The target is a monooxygenase from Actinomycetes.

Target sequence: MTLLQVNYERALPHDDEEQATALRHAAQAISGLPGLIWKIWLYDDDAHVAGGLYLFDSEANARRWGDGPMETALGSHPGIGRIDKRYFAVDAELSAVTGAQPTLAPAPLAARSGGS

Starting binder: MKARYYPVEKMTKEELKKYKNIPLEKYSYFESPTDGTILVGVSEEYILVFTKKSILVFERESYQEDSVEFVAKMRYGPEDGKKIAKLVKKLLS

Every structure and outcome here is a computer prediction, and none comes from a lab measurement.

## Variant 1: A3→V + R4→M

A3 and R4, in the binder's first strand, lightly brush the target's G75 and S76, and A3 also grazes T72. When it comes to A3→V + R4→M, predicted binding gets much worse. No reliable pose emerges, and such faint original contacts don't explain why. The starting design remains the running best.

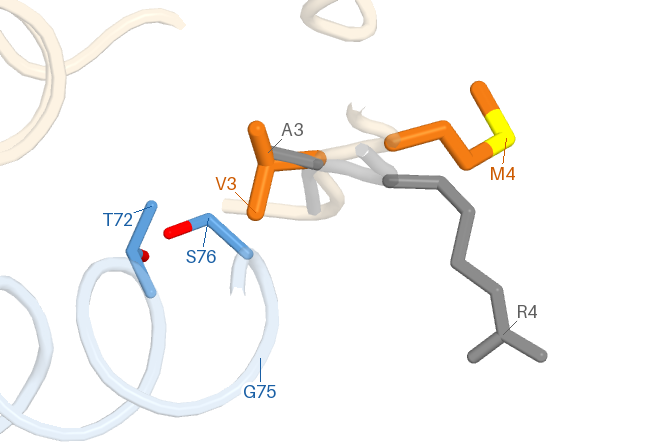
A3→V + R4→M near target T72, G75 and S76, with old side chains gray, new ones orange and target residues blue. In every panel, a dashed line is a polar contact in that particular model; only those that persist from model to model count as bonds in the text.

## Variant 2: S67→D

S67, in the binder's second helix, hydrogen-bonds to the target's T72 and rests against it. After S67→D, the binder shows a large predicted loss in affinity relative to the running best. Its placement becomes uncertain, perhaps because this close contact suits a small, neutral hydroxyl better than a carboxylate.

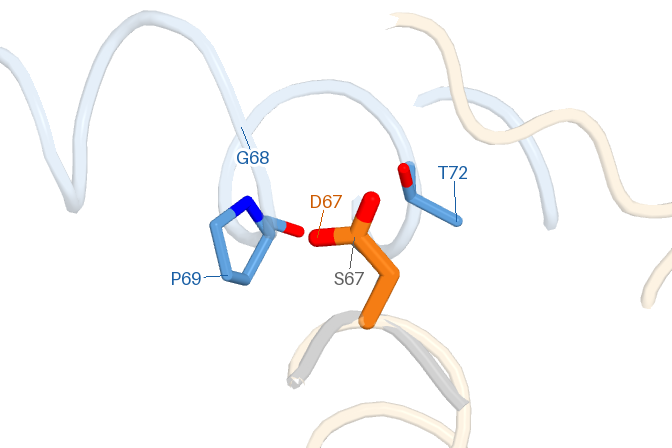
S67→D overlaid on the earlier pose, with target G68, P69 and T72.

## Variant 3: G77→L

The binder's G77 sits in a loop just past the second helix and makes a backbone hydrogen bond to target H25. The binder bearing G77→L is expected to engage the target far less tightly than the running best does. No convincing complex forms. Glycine allows backbone angles that leucine disfavors, and this turn may need them.

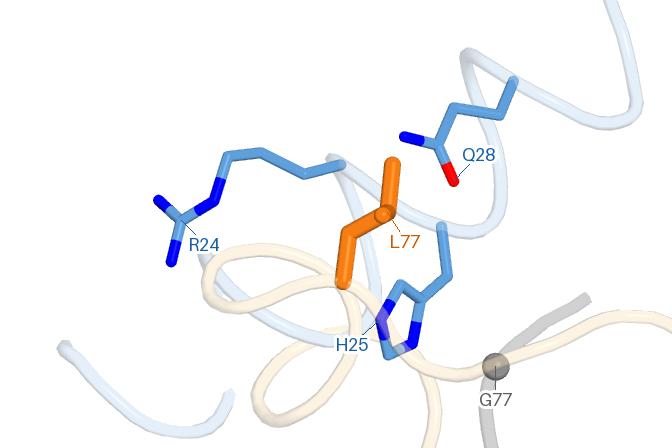
G77→L overlaid on the earlier pose, with target R24, H25 and Q28.

## Variant 4: A3→R + P78→N

Binder A3 skims the target's T72, G75 and S76, while binder P78, in the third helix, just reaches H25 and Q28. Introducing A3→R + P78→N sharply lowers predicted affinity and leaves the pose unresolved. Arginine could crowd the strand, or losing proline could loosen the helix's start, but the pair can't separate these possibilities.

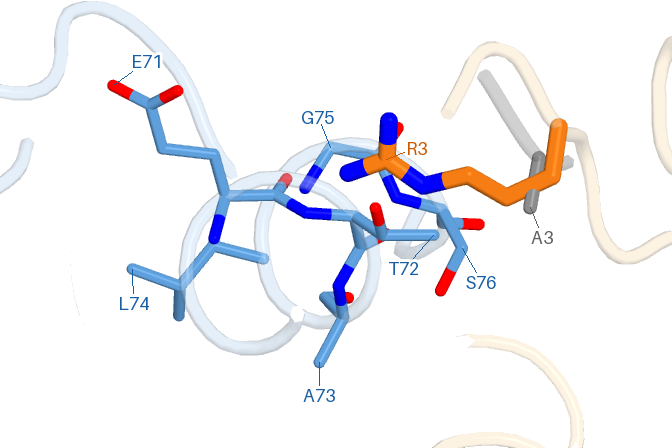
A3→R overlaid on the earlier pose, with target T72, G75 and S76.

## Variant 5: Y5→L + R75→E

Y5, in the binder's first strand, shares a backbone-to-backbone hydrogen bond with target S76. R75, in its second helix, hydrogen-bonds to target H77. With Y5→L + R75→E, modelled binding gets far worse. There is no dependable pose, and either the lost aromatic ring or the reversed charge could be responsible.

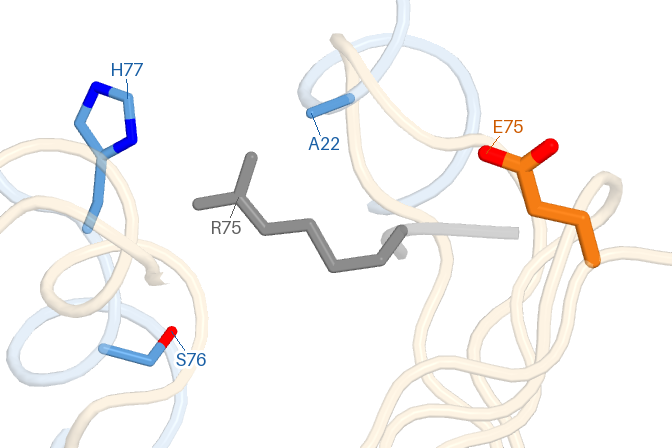
R75→E overlaid on the earlier pose, with target A22, S76 and H77.

## Variant 6: S67→W

Binder S67 offers its small hydroxyl to the target's T72. After S67→W, computed affinity falls well below that of the running best. The binder finds no clear placement. Tryptophan removes the hydroxyl and adds a large ring, probably more than fits so close to the target's helix.

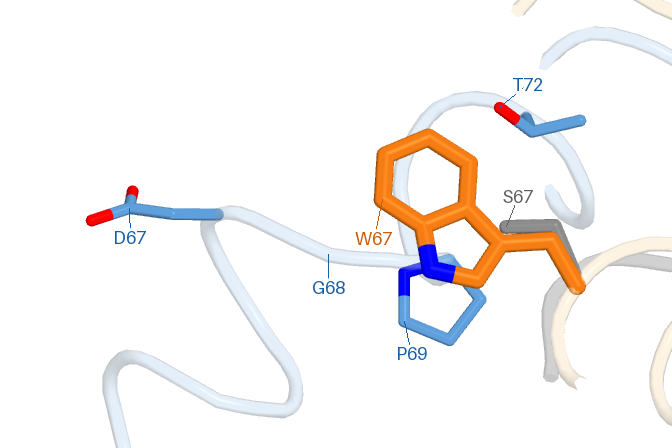
S67→W beside target G68, P69 and T72.

## Variant 7: V71→I

V71, on the binder's second helix, nestles against the target's T72 and A73. The binder bearing V71→I is predicted to hold the target much less tightly than the running best does, with no trustworthy pose. Isoleucine keeps valine's branched, nonpolar character and adds just one carbon, which suggests there is little room to spare.

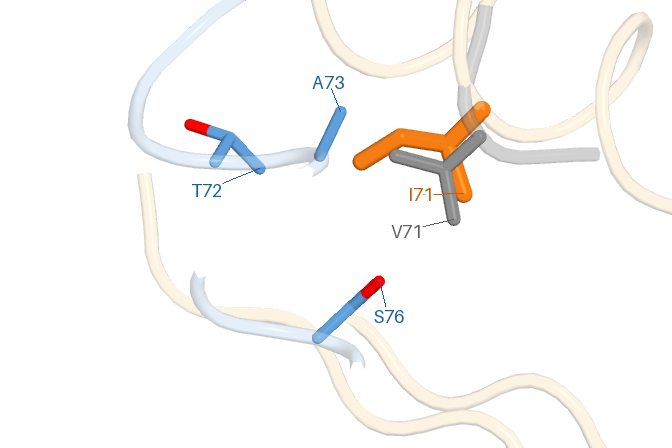
V71→I beside target T72, A73 and S76.

## Variant 8: M74→K + R75→Y

Binder M74 lies against the target's A22, A26 and A73 and makes a backbone hydrogen bond to H25. Its neighbor R75 bonds to target H77. Introducing M74→K + R75→Y greatly lowers expected affinity, and the complex is left undefined. Lysine's charge would plausibly sit poorly among alanines, though the pair doesn't isolate that effect.

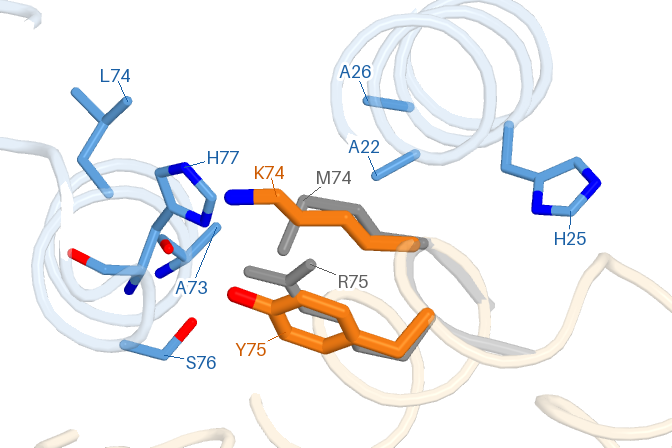
M74→K + R75→Y overlaid on the earlier pose, with target A22, H25, A26, A73 and H77.

## Variant 9: D66→Q + S67→M

In the binder's second helix, D66 forms a salt bridge with target R64, and S67 hydrogen-bonds to T72. When it comes to D66→Q + S67→M, predicted binding gets much worse. No credible pose remains. The pair removes both the negative charge and the hydroxyl, and either loss could matter.

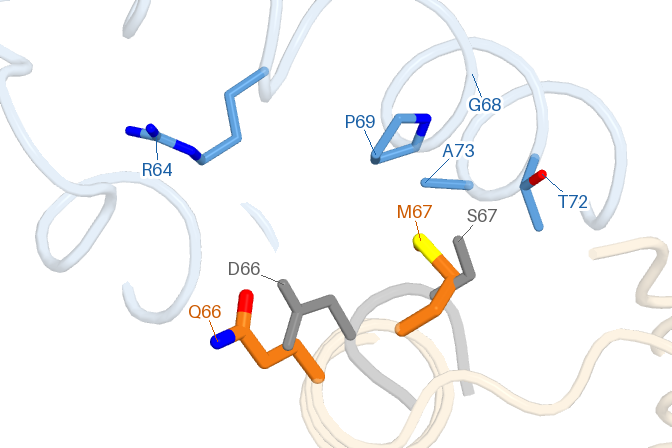
D66→Q + S67→M beside target R64, P69 and T72.

## Variant 10: R75→E

Here the binder's R75, the hydrogen-bond partner of target H77, changes alone. After R75→E, the binder shows a steep predicted drop in affinity from the running best and has no settled pose. Glutamate is shorter, negative and unable to donate a hydrogen bond, any of which might be a poor match here.

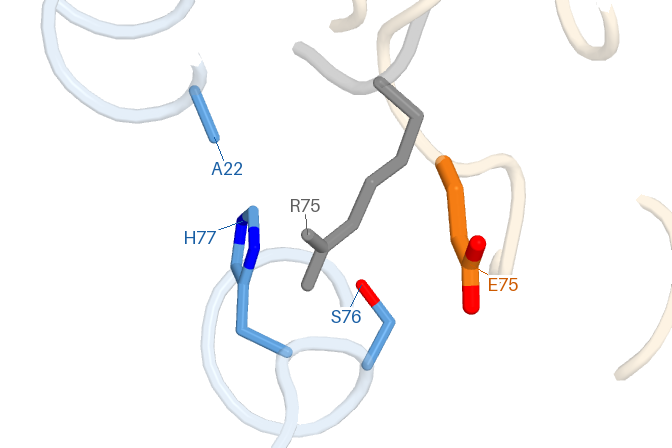
R75→E beside target A22, S76 and H77.

## Variant 11: M74→L + Y76→N

Binder M74 covers the target's A22, A26 and A73, while Y76, in the same binder helix, only grazes H25. The binder bearing M74→L + Y76→N engages the target far less tightly than the running best in the prediction, which gives no firm pose. Branched leucine may fit the alanines less well than flexible methionine, or Y76's ring may support the binder's fold.

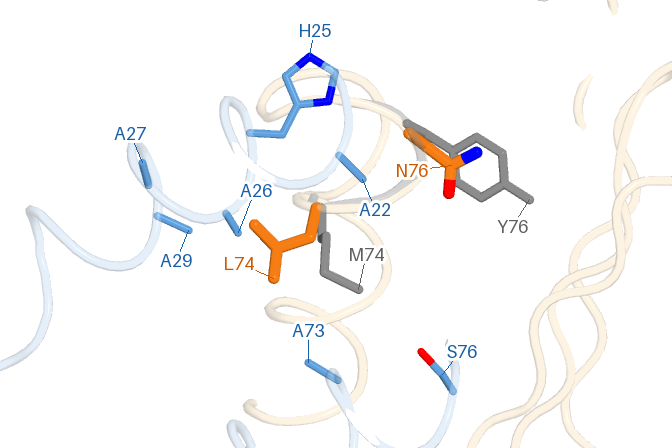
M74→L + Y76→N overlaid on the earlier pose, with target A22, H25, A26 and A73.

## Variant 12: R75→Y

This variant changes only binder R75, which hydrogen-bonds to the target's H77. Introducing R75→Y into the starting design lowers its computed affinity by a wide margin. The pose is too uncertain to show what tyrosine touches, so the contacts offer no explanation.

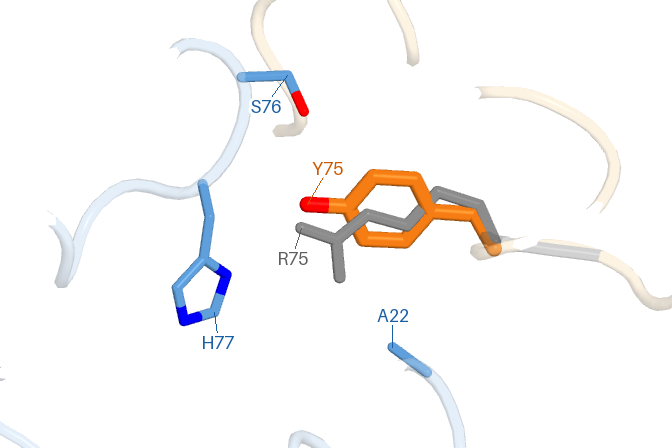
R75→Y overlaid on the earlier pose, with target A22, S76 and H77.

## Variant 13: M1→H

The binder's first residue, M1, leans on target T72 and makes a backbone hydrogen bond to it. With M1→H, expected binding gets much worse, and no reliable arrangement appears. A stiff, polar ring may cover T72's methyl group less well than methionine's pliable chain does.

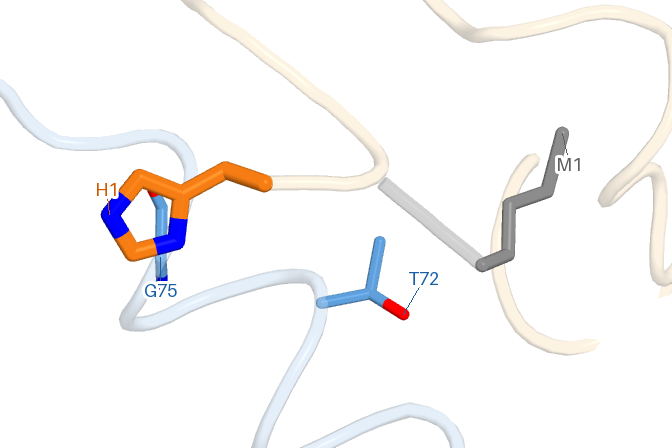
M1→H overlaid on the earlier pose, with target T72 and G75.

## Variant 14: Y5→V

Binder Y5 meets the target's S76 backbone to backbone. After Y5→V, modelled affinity is far below that of the running best, and the binder's position is unclear. Valine could make the same bond, so that contact doesn't explain the loss. The ring may help hold the strand in place.

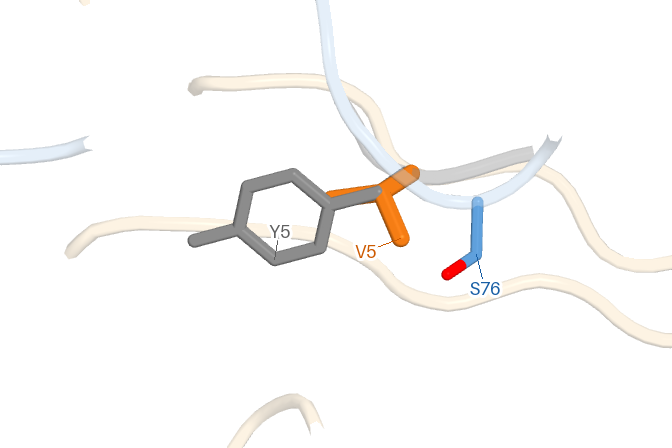
Y5→V beside target S76.

## Variant 15: D35→H + D66→E

D35 lies in a binder loop with no lasting target contact, while D66 forms the salt bridge to target R64. The binder bearing D35→H + D66→E is predicted to engage the target much more tightly than the running best does.

H35 still makes no steady contact, E66 keeps the bridge, and binder Y5 now packs against target P78. Glutamate's extra reach may let the binder settle more comfortably, but H35 could act indirectly, so neither gets sole credit. Both mutations carry forward in the new running best.

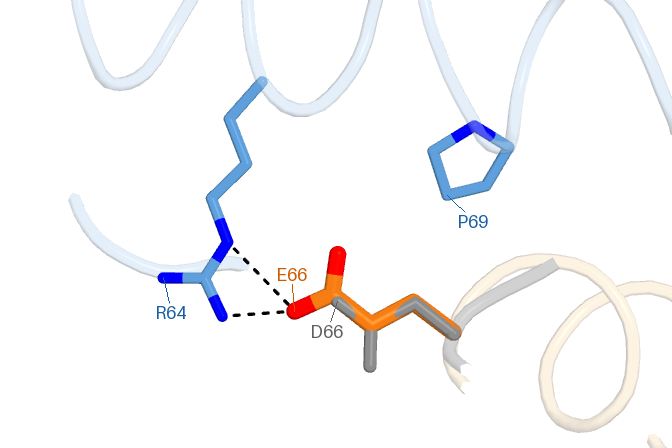
D66→E beside target R64 and P69.

## Variant 16: Y5→L

In the running best, binder Y5 both bonds to the backbone of target S76 and touches target P78. Introducing Y5→L sharply lowers predicted affinity, leaving no dependable pose. Aromatic rings stack well on proline, but Y5→V also lost ground before that contact existed, so the ring probably has a broader supporting role.

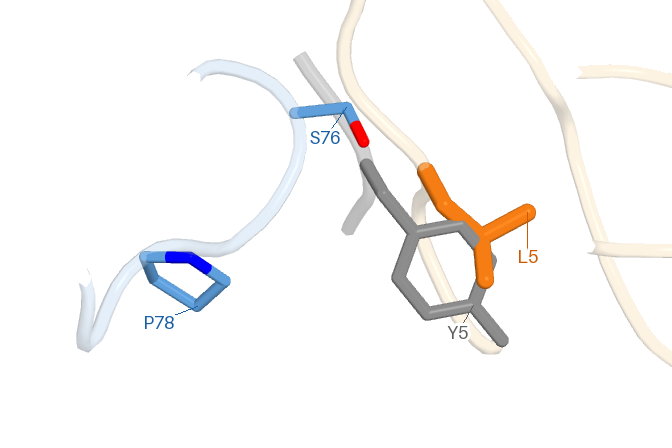
Y5→L beside target S76 and P78.

## Variant 17: F58→N

F58, in the binder's fifth strand, makes only glancing contact with target T72. When it comes to F58→N, computed binding gets far worse, with no convincing complex. So light a touch doesn't account for this. A small, polar asparagine may instead disturb the binder's own packing.

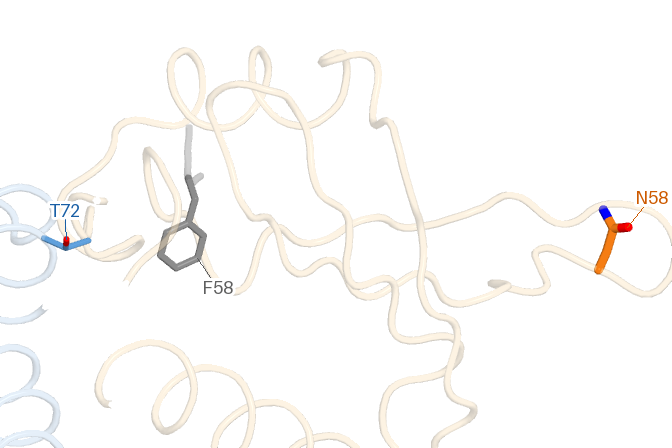
F58→N overlaid on the earlier pose, with target T72.

## Variant 18: Y5→V + F70→W

Binder Y5 contacts the target's S76 and P78. F70, on the binder's second helix, fills a nonpolar patch of target A26, A29, I30, W65, P69 and A73. After Y5→V + F70→W, the binder shows a large expected loss in affinity against the running best, and no clear pose. Tryptophan might overfill the patch, but Y5→V alone was very costly in the starting design, so F70→W can't be judged separately.

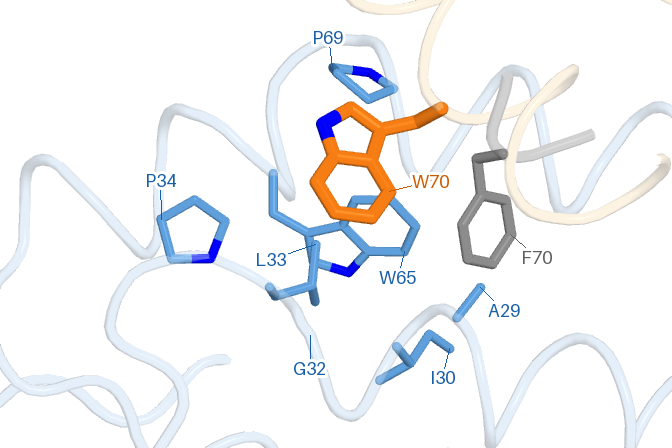
F70→W beside target A29, I30, W65 and P69.

## Variant 19: R75→Y

Binder R75 still hydrogen-bonds to target H77, now in a design carrying H35 and E66. The binder bearing R75→Y is predicted to engage the target more tightly than the running best does, and takes its place.

Y75 hydrogen-bonds to target S76 and packs against H77, while binder Y5 loses its contact with target P78. Tyrosine's hydroxyl and ring appear to suit this serine and histidine. Yet the same mutation was very costly in the starting design, so its benefit seems to depend on H35, E66 or both, perhaps through a small shift in how the binder sits.

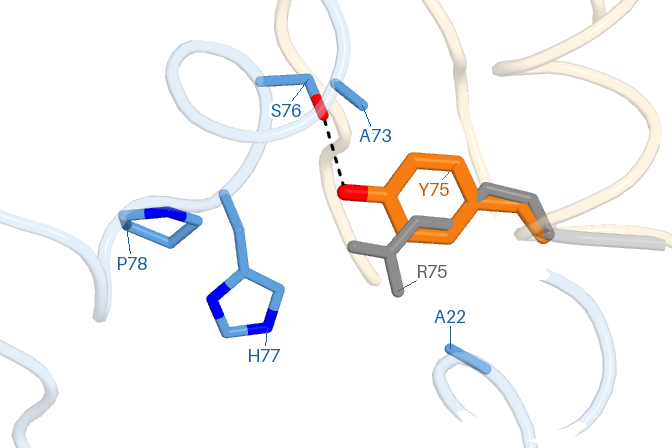
R75→Y beside target S76, H77 and P78.

## What this target wants

The overall best carries D35→H + D66→E + R75→Y. It has a confidently modelled interface and is predicted to bind far better than the starting design.

Final binder: MKARYYPVEKMTKEELKKYKNIPLEKYSYFESPTHGTILVGVSEEYILVFTKKSILVFERESYQEESVEFVAKMYYGPEDGKKIAKLVKKLLS

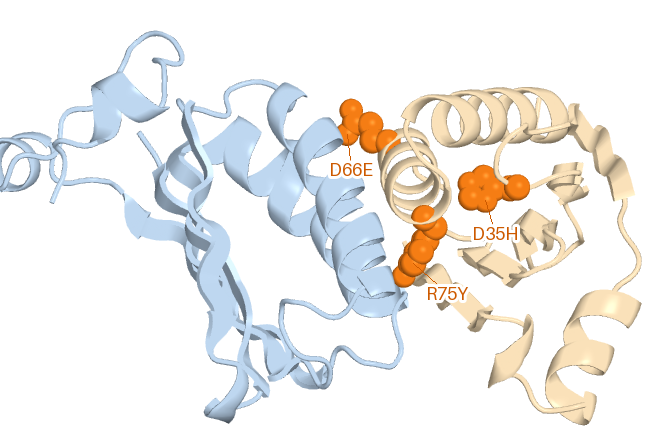
The whole final complex, with the target pale blue, the binder pale orange and side chains that differ from the start as orange spheres.

The predictions favor a binder whose second helix lays nonpolar side chains against the target's helices: F70 on the patch around I30 and W65, a compact V71 against T72 and A73, and a flexible M74 over A22, A26 and A73. Polar contacts flank them. The binder's E66 pairs with target R64, its small S67 bonds to T72, and its Y75 meets S76 and H77. That tyrosine is favored only alongside H35 and E66.

Beyond that helix, the predictions favor keeping binder M1 against target T72, an aromatic Y5 beside target S76, glycine at binder position 77 next to target H25, and the binder's F58 despite its faint contact. They disfavor charge or bulk at binder position 67, extra size at 71, glutamate at 75 and aliphatic replacements at 5. Even a conservative mutation can cost the predicted pose, and one that loses in one design can gain in another.